Student: The target is an AlpA family phage regulatory protein from Pseudomonadota.

Target sequence: MEESTYFPTGPKPAPIKPRSNPAGTLPETGYVRQSHLIPAILPFSGTTLWRKVKDGTFPAPVKLSPRVTAWPVDAIREYLADPESYGTTRAGTED

Starting nanobody, numbered sequentially: EVQLVESGGGVVQPGGSLRLSCAASGFTSRAYVSYWYRQAAGIERELIASIMGRDTTYYVDSVKGRFTISRDNSENTMYLQMNSLRAEDTGLYYCAKLVPDPSKPGESPPVFIIVWGQGTLVTVSS

Computed backbone of the complex, before any changes:
């Protein structure tokens, strides 16, 4: 506990690092719920999310129990790979 | 590797405006969603705005109508235009981008990671 410890490691606090989780950390496997996805990962509202599910432009969830609706993580990864094209077909391509 | 550098922070009076920039440097992966976060002293970081694709945006209610997220045509610089600033907007502002994990190339669908900037300080002094 001598004064020399101040010099080698820097005398000021380490920079504040952002929290890694809220901004789109997805588990590698398993399921995520709406509260994990919006708004932290996807830039739309819950109303928009459910409209997209109904329209087929966002993956459909599964019911894990009567009170638990969730999305497989792989379905979310597929959506994120090309969100603007999800749910379109060759016959339905925009232009 | 991708590095993000924020700029444009500073001291401004209430009601004033600032424009933050987030420049990507190095080898650039396509960003699928881009974000602005802020952290006020003593509280957790909060997402304040995000953008996906050409024009899909989100804003938290406290900044809606005052802040605008945008990016240039090349997608290598993202902006946050902040108008009508208030004292509660004081904090450290971070940009972040969701990109494919470069350590896992060829995954289908891609595995994503978040790349963070170092932050730029905004102080709204009354």
């Amino acid at each position: 506990m001598e004064e020399s410890t101040y010099f080698p490691t820097g005398p000021k606090p380490a920079p504040i690092k952002p929290r890694s989780n809220p901004a789109g950390t997805l588990p590698e496997t398993g399921y995520v719920r709406q509260s994990h996805l919006i708004p932290a990962i996807l830039p739309f509202s819950g109303t928009t999310l459910w409209r997209k599910v109904k329209d087929g432009t966002f993956p459909a969830p599964v019911k894990l129990s009567p009170r638990v609706t969730a999305w497989p993580v792989d379905a979310i990864r597929e959506y994120l790979a090309d969100p603007e094209s999800y749910g379109t077909t060759r016959a339905g391509t925009e232009d | 590797e991708v590095q993000l550098v924020e700029s444009g922070g500073g001291v401004v009076q209430p009601g004033g405006s600032l424009r933050l920039s987030c420049a990507a440097s190095g080898f650039t992966s396509r960003a699928y969603v881009s974000y602005w976060y802020r952290q006020a002293a003593g509280i957790e970081r909060e997402l304040i705005a995000s953008i996906m694709g050409r024009d899909t945006t989100y804003y938290v209610d406290s900044v809606k109508g005052r802040f605008t997220i945008s990016r240039d045509n090349s997608e290598n610089t993202m902006y946050l235009q902040m108008n009508s600033l208030r004292a509660e907007d004081t904090g450290l502002y971070y940009c972040a981008k969701l990109v494919p994990d470069p350590s896992k190339p060829g995954e289908s669908p891609p595995v994503f990671i978040i790349v963070w900037g170092q932050g730029t300080l905004v102080t709204v002094s009354s």

Tutor: Every structure and binding outcome here is computed rather than measured.

Student: Is S108→K, in the binder's CDR3, good or bad for binding?

Tutor: Good, by prediction, so this mutant becomes the incumbent. Neither serine nor lysine holds a lasting contact with the target. The binder shifts position, but the contacts don't explain the gain.

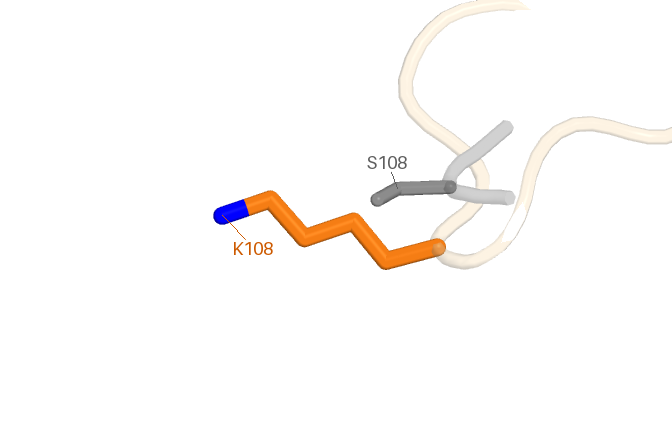
S108→K, with the old side chain gray and the new one orange; target residues, otherwise blue, are too distant to be drawn. In every panel, a dashed line is a polar contact in that particular model; the discussion ignores those that don't recur across predictions.

Student: Is V111→I, also in CDR3, worth pursuing?

Tutor: Not for binding, which is predicted to be about the same, so the incumbent stays. Both side chains rest against target R77, and the extra carbon finds no new partner.

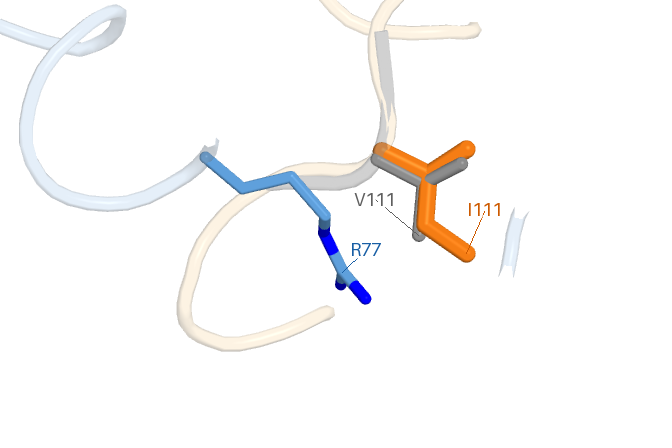
V111→I beside target R77.

Student: Gain, loss or no change from G53→Y in CDR2?

Tutor: A large predicted loss. The glycine only grazes target E84, and with tyrosine the binder cannot be placed reliably. The ring may lack room, or the loop may need glycine's backbone freedom.

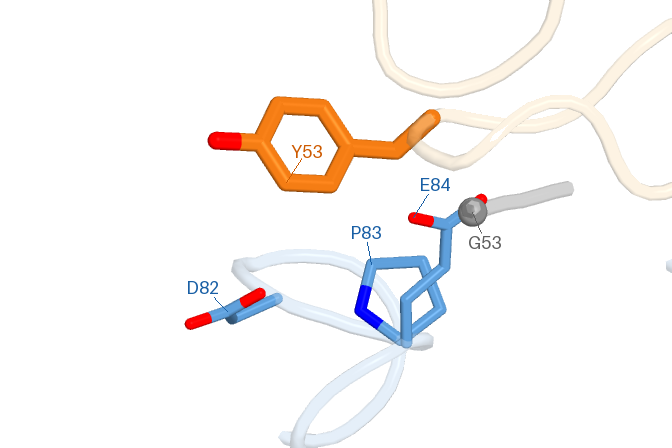
G53→Y with target D82, P83 and E84.

Student: Is the effect of R30→S, in CDR1, on affinity positive, negative or null?

Tutor: Null, as modelled, and R30 stays. The arginine brushes target E84, while serine has no stable contact. Despite their opposite charges, R30 and E84 seem to gain little from each other.

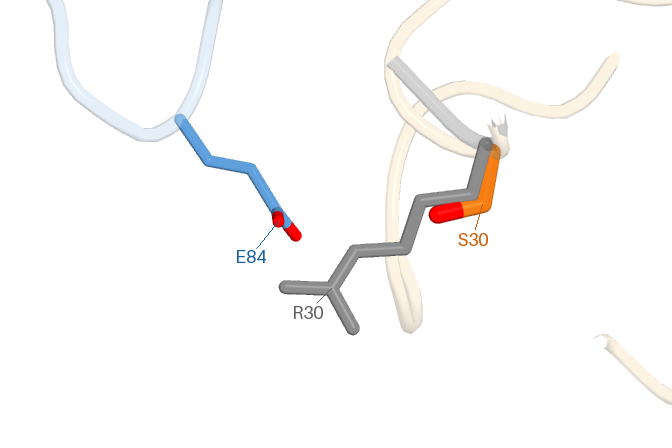
R30→S near target E84.

Student: Is Y32→T, in CDR1, an improvement over the incumbent?

Tutor: Yes, a predicted improvement, and it is carried forward. Tyrosine lies against target A81, whereas threonine hydrogen-bonds to the backbone of target L80 and nestles against L80 and P83. The binder shifts, so its T56 meets target F44 and its F112 leaves target A81. The shorter side chain probably lets the loop settle with a hydroxyl in reach of the target's backbone.

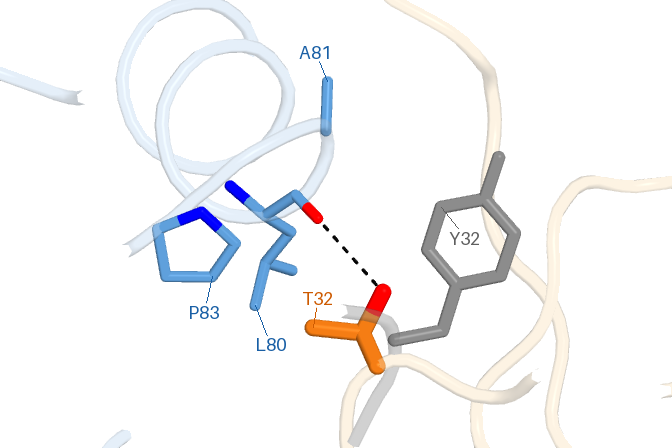
Y32→T with target L80, A81 and P83.

Student: Would M52→Q, in CDR2, be a step backward?

Tutor: Yes, predicted binding worsens. Methionine sits among target P43, F44, Y79 and P83. Glutamine loses F44, keeps the rest and adds a hydrogen bond to Y79, while the pose moves and binder F112 regains target A81. The new bond apparently doesn't repay the cost of putting a polar amide in a largely nonpolar patch.

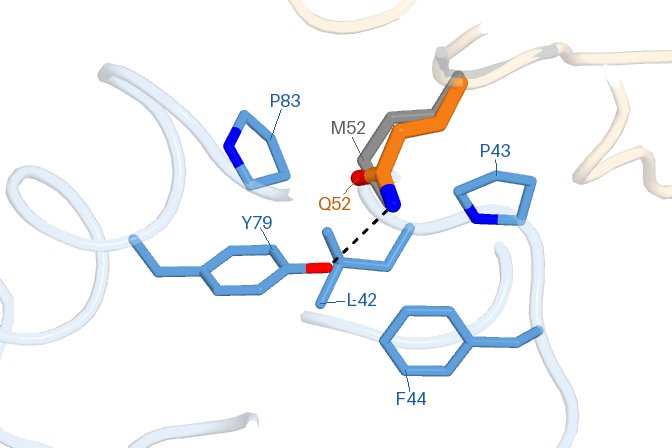
M52→Q among target L42, P43, F44, Y79 and P83.

Student: Good or bad for binding: V33→Y in CDR1?

Tutor: Very bad, in the prediction. Valine leans on target P43, and the tyrosine mutant has no convincing placement. A spot that suits a compact side chain is probably too tight for the ring.

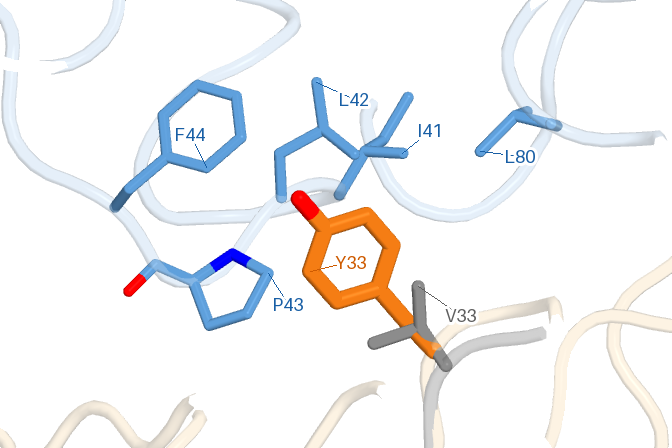
V33→Y laid onto the earlier pose, with target I41, L42, P43, F44 and L80.

Student: Is the I114→T mutant, in CDR3, worth pursuing?

Tutor: Yes, it is predicted to bind better and becomes the incumbent. Isoleucine only skims target G24 and T25, but threonine fits against target A23 and hydrogen-bonds to its backbone. Loops often leave backbone groups exposed, which may be why a small side chain with a hydroxyl suits this spot.

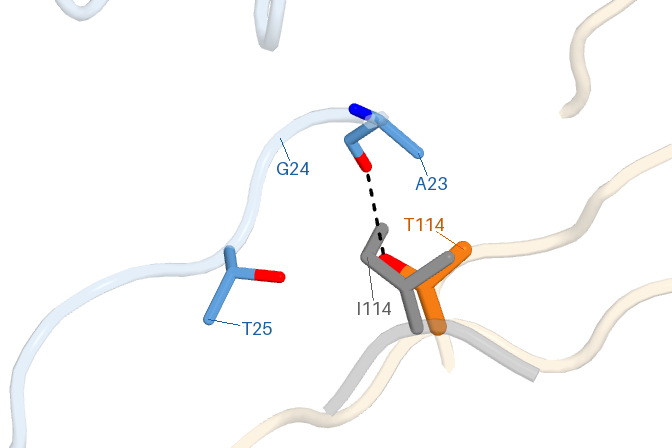
I114→T with target A23, G24 and T25.

Student: On this incumbent, is there gain, loss or no change from R30→S?

Tutor: No predicted change, so R30 again stays. Neither residue now engages the target consistently. Binder T56 loses touch with target F44, at no evident cost.

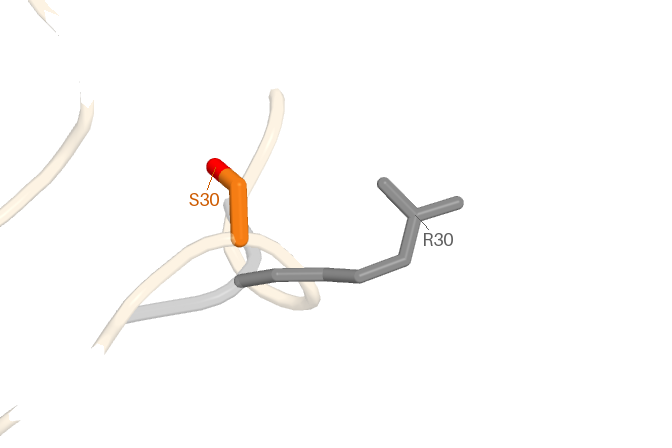
R30→S, with the old binder laid onto the new pose and no target residue near enough to draw.

Student: Is the effect of R54→K, in CDR2, positive, negative or null?

Tutor: Null for computed affinity, and the edit isn't kept. Both residues hydrogen-bond to target E84 through their own backbone, which a side-chain swap can preserve. Binder L47 also slips off target P39 without apparent penalty.

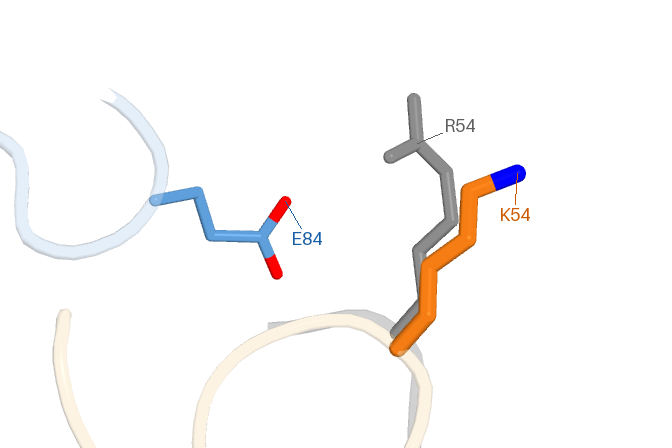
R54→K beside target E84.

Student: Does S50→R, in CDR2, improve on the incumbent?

Tutor: No, it is predicted to be a large step backward. Serine lightly touches target P43, and with arginine no dependable pose emerges. A long, charged side chain may simply have nowhere to go, so a faint contact need not mean spare room.

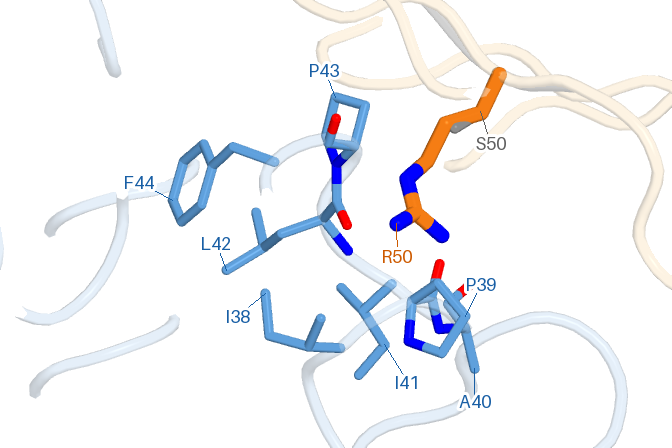
S50→R laid onto the earlier pose, with target residues I38 through F44.

Student: Would R54→L be a step backward?

Tutor: No, the prediction is more like standing still, and R54 stays. The backbone hydrogen bond to target E84 fades to a glancing contact, while binder framework residue W116 picks up target N21. Taken with the lysine mutant, this suggests that arginine is dispensable here.

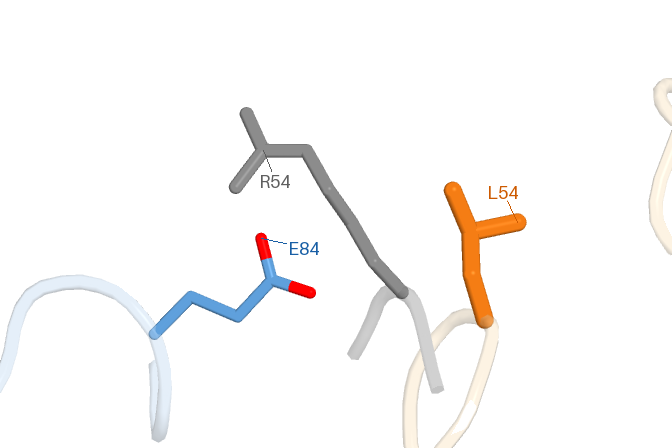
R54→L beside target E84.

Student: Is T57→Y, in CDR2, good or bad for binding?

Tutor: Neither, as modelled, so the incumbent holds. Threonine and tyrosine both just reach target P43, and the added ring finds nothing more to grip.

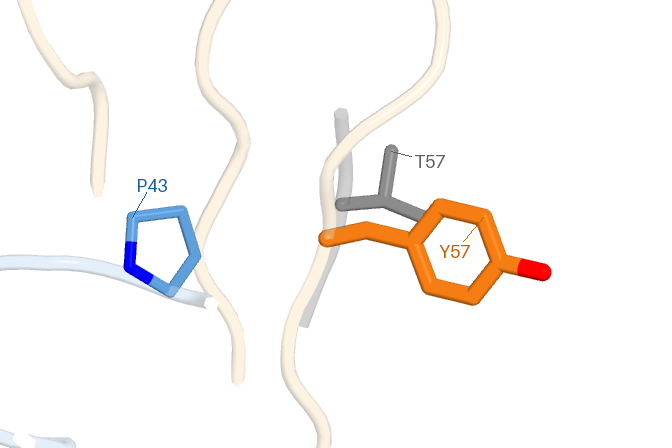
T57→Y near target P43.

Student: Is the M52→Y mutant worth pursuing?

Tutor: No, it is predicted to bind far worse. Tyrosine keeps methionine's contacts with target P43, F44 and P83 but loses Y79, and the binder moves. A rigid ring likely cannot follow this surface as flexible methionine does.

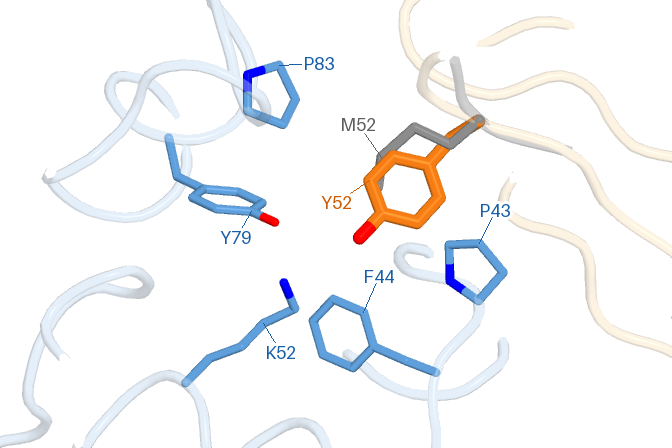
M52→Y, with the old binder laid onto the new pose, among target P43, F44, K52, Y79 and P83.

Student: Gain, loss or no change from E107→Q in CDR3?

Tutor: No change is predicted, and E107 remains. It forms a salt bridge with target R77 in the starting design, but in the incumbent it only grazes R77, as does glutamine. The charge seems to add little in this pose.

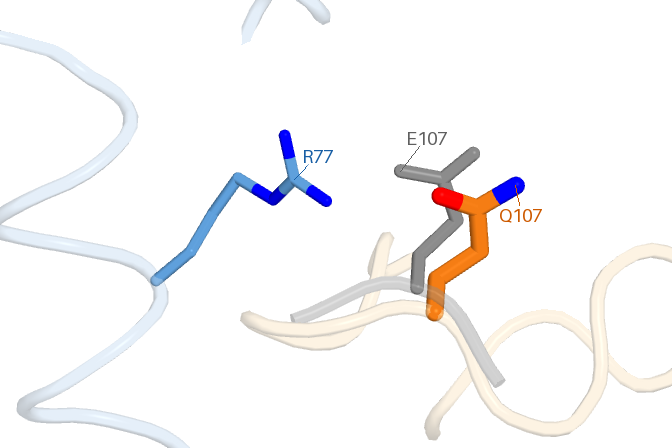
E107→Q near target R77, with the old binder laid onto the new pose.

Student: Is the effect of V111→N on affinity positive, negative or null?

Tutor: Null, by prediction, so valine stays. It now merely brushes target R77, and asparagine brushes target E28 and R77. With isoleucine also tolerated earlier, the position looks peripheral.

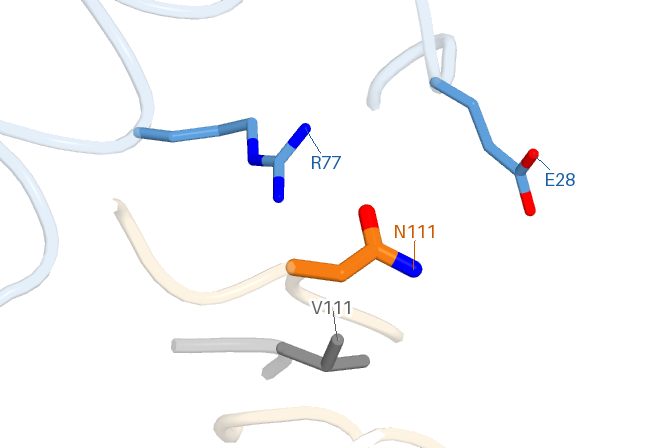
V111→N with target E28 and R77.

Student: Is M52→W an improvement over the incumbent?

Tutor: No, it is a large predicted step backward. Methionine's fit against target P43, F44, Y79 and P83 gives way to a complex with no trustworthy pose. Alongside glutamine and tyrosine, this suggests that the site needs a side chain that is slim and flexible as well as nonpolar.

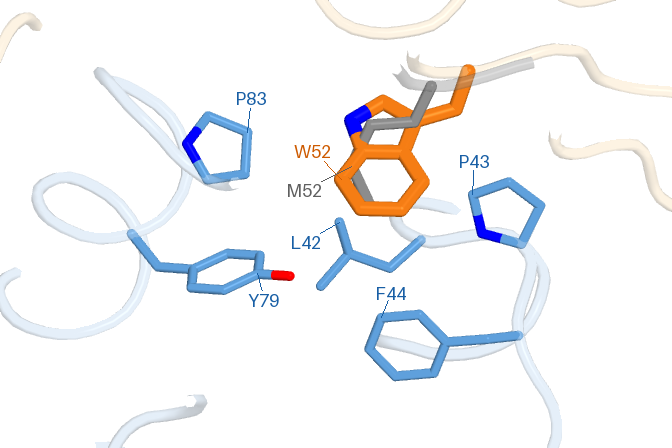
M52→W among target L42, P43, F44, Y79 and P83.

Student: Would Y35→F, in CDR1, be a step backward?

Tutor: No, predicted binding stands about still, and Y35 is retained. Removing the hydroxyl removes a hydrogen bond to the backbone of target I41, but the ring still presses on I41. The ring appears to matter more than that bond.

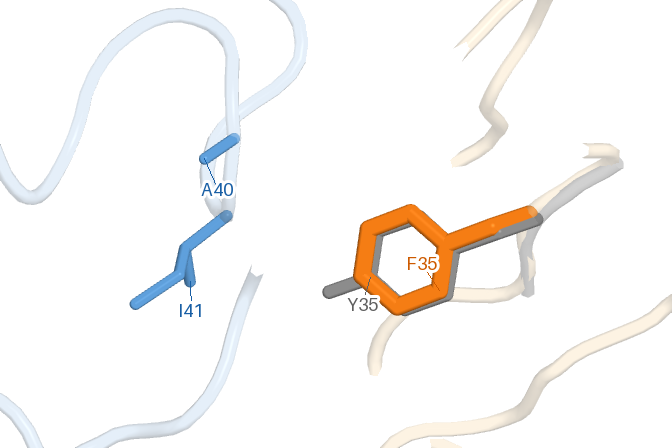
Y35→F with target A40 and I41, the old binder laid onto the new pose.

Student: Which design ranks best overall?

Tutor: The one carrying S108→K, Y32→T and I114→T. It is predicted to bind far better than the start, with moderate confidence in the modelled interface.

Final sequence: EVQLVESGGGVVQPGGSLRLSCAASGFTSRATVSYWYRQAAGIERELIASIMGRDTTYYVDSVKGRFTISRDNSENTMYLQMNSLRAEDTGLYYCAKLVPDPSKPGEKPPVFITVWGQGTLVTVSS

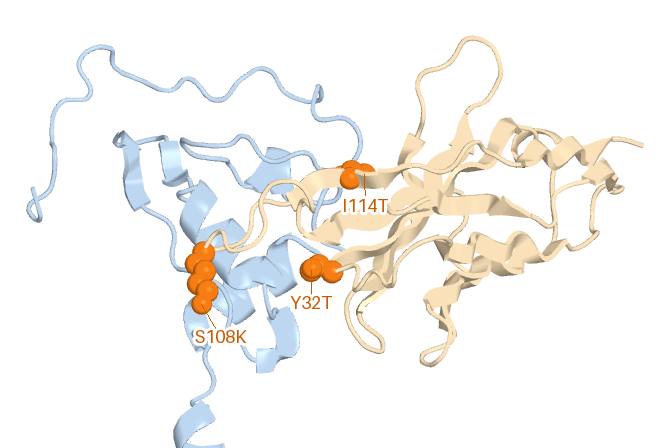
The final complex, with the target pale blue, the binder pale orange and the side chains that differ from the start as orange spheres.

Student: What does this target want from a binder?

Tutor: The predictions favor close nonpolar packing on the target's P39 to F44 loop and its helical residues from D74 to E84. Binder M52 spans both and outranks glutamine, tyrosine and tryptophan. Binder Y35, L47, T56 and Y58 line the loop, with either tyrosine or phenylalanine serving at 35. Binder L98, P109, P110 and F112 cover the helical side, the prolines' backbones hydrogen-bond to target R77, and binder K104 pairs with target E28, though no edit tests those CDR3 contacts.

They also favor threonine at binder positions 32 and 114, where it can hydrogen-bond to the target's backbone at L80 and A23, and lysine at 108, for reasons the contacts don't reveal. The edits at binder positions 30, 54, 57, 107 and 111 make little difference. What the predictions disfavor is a polar amide or a large ring at 52, and bulk in place of the binder's small V33, S50 and G53.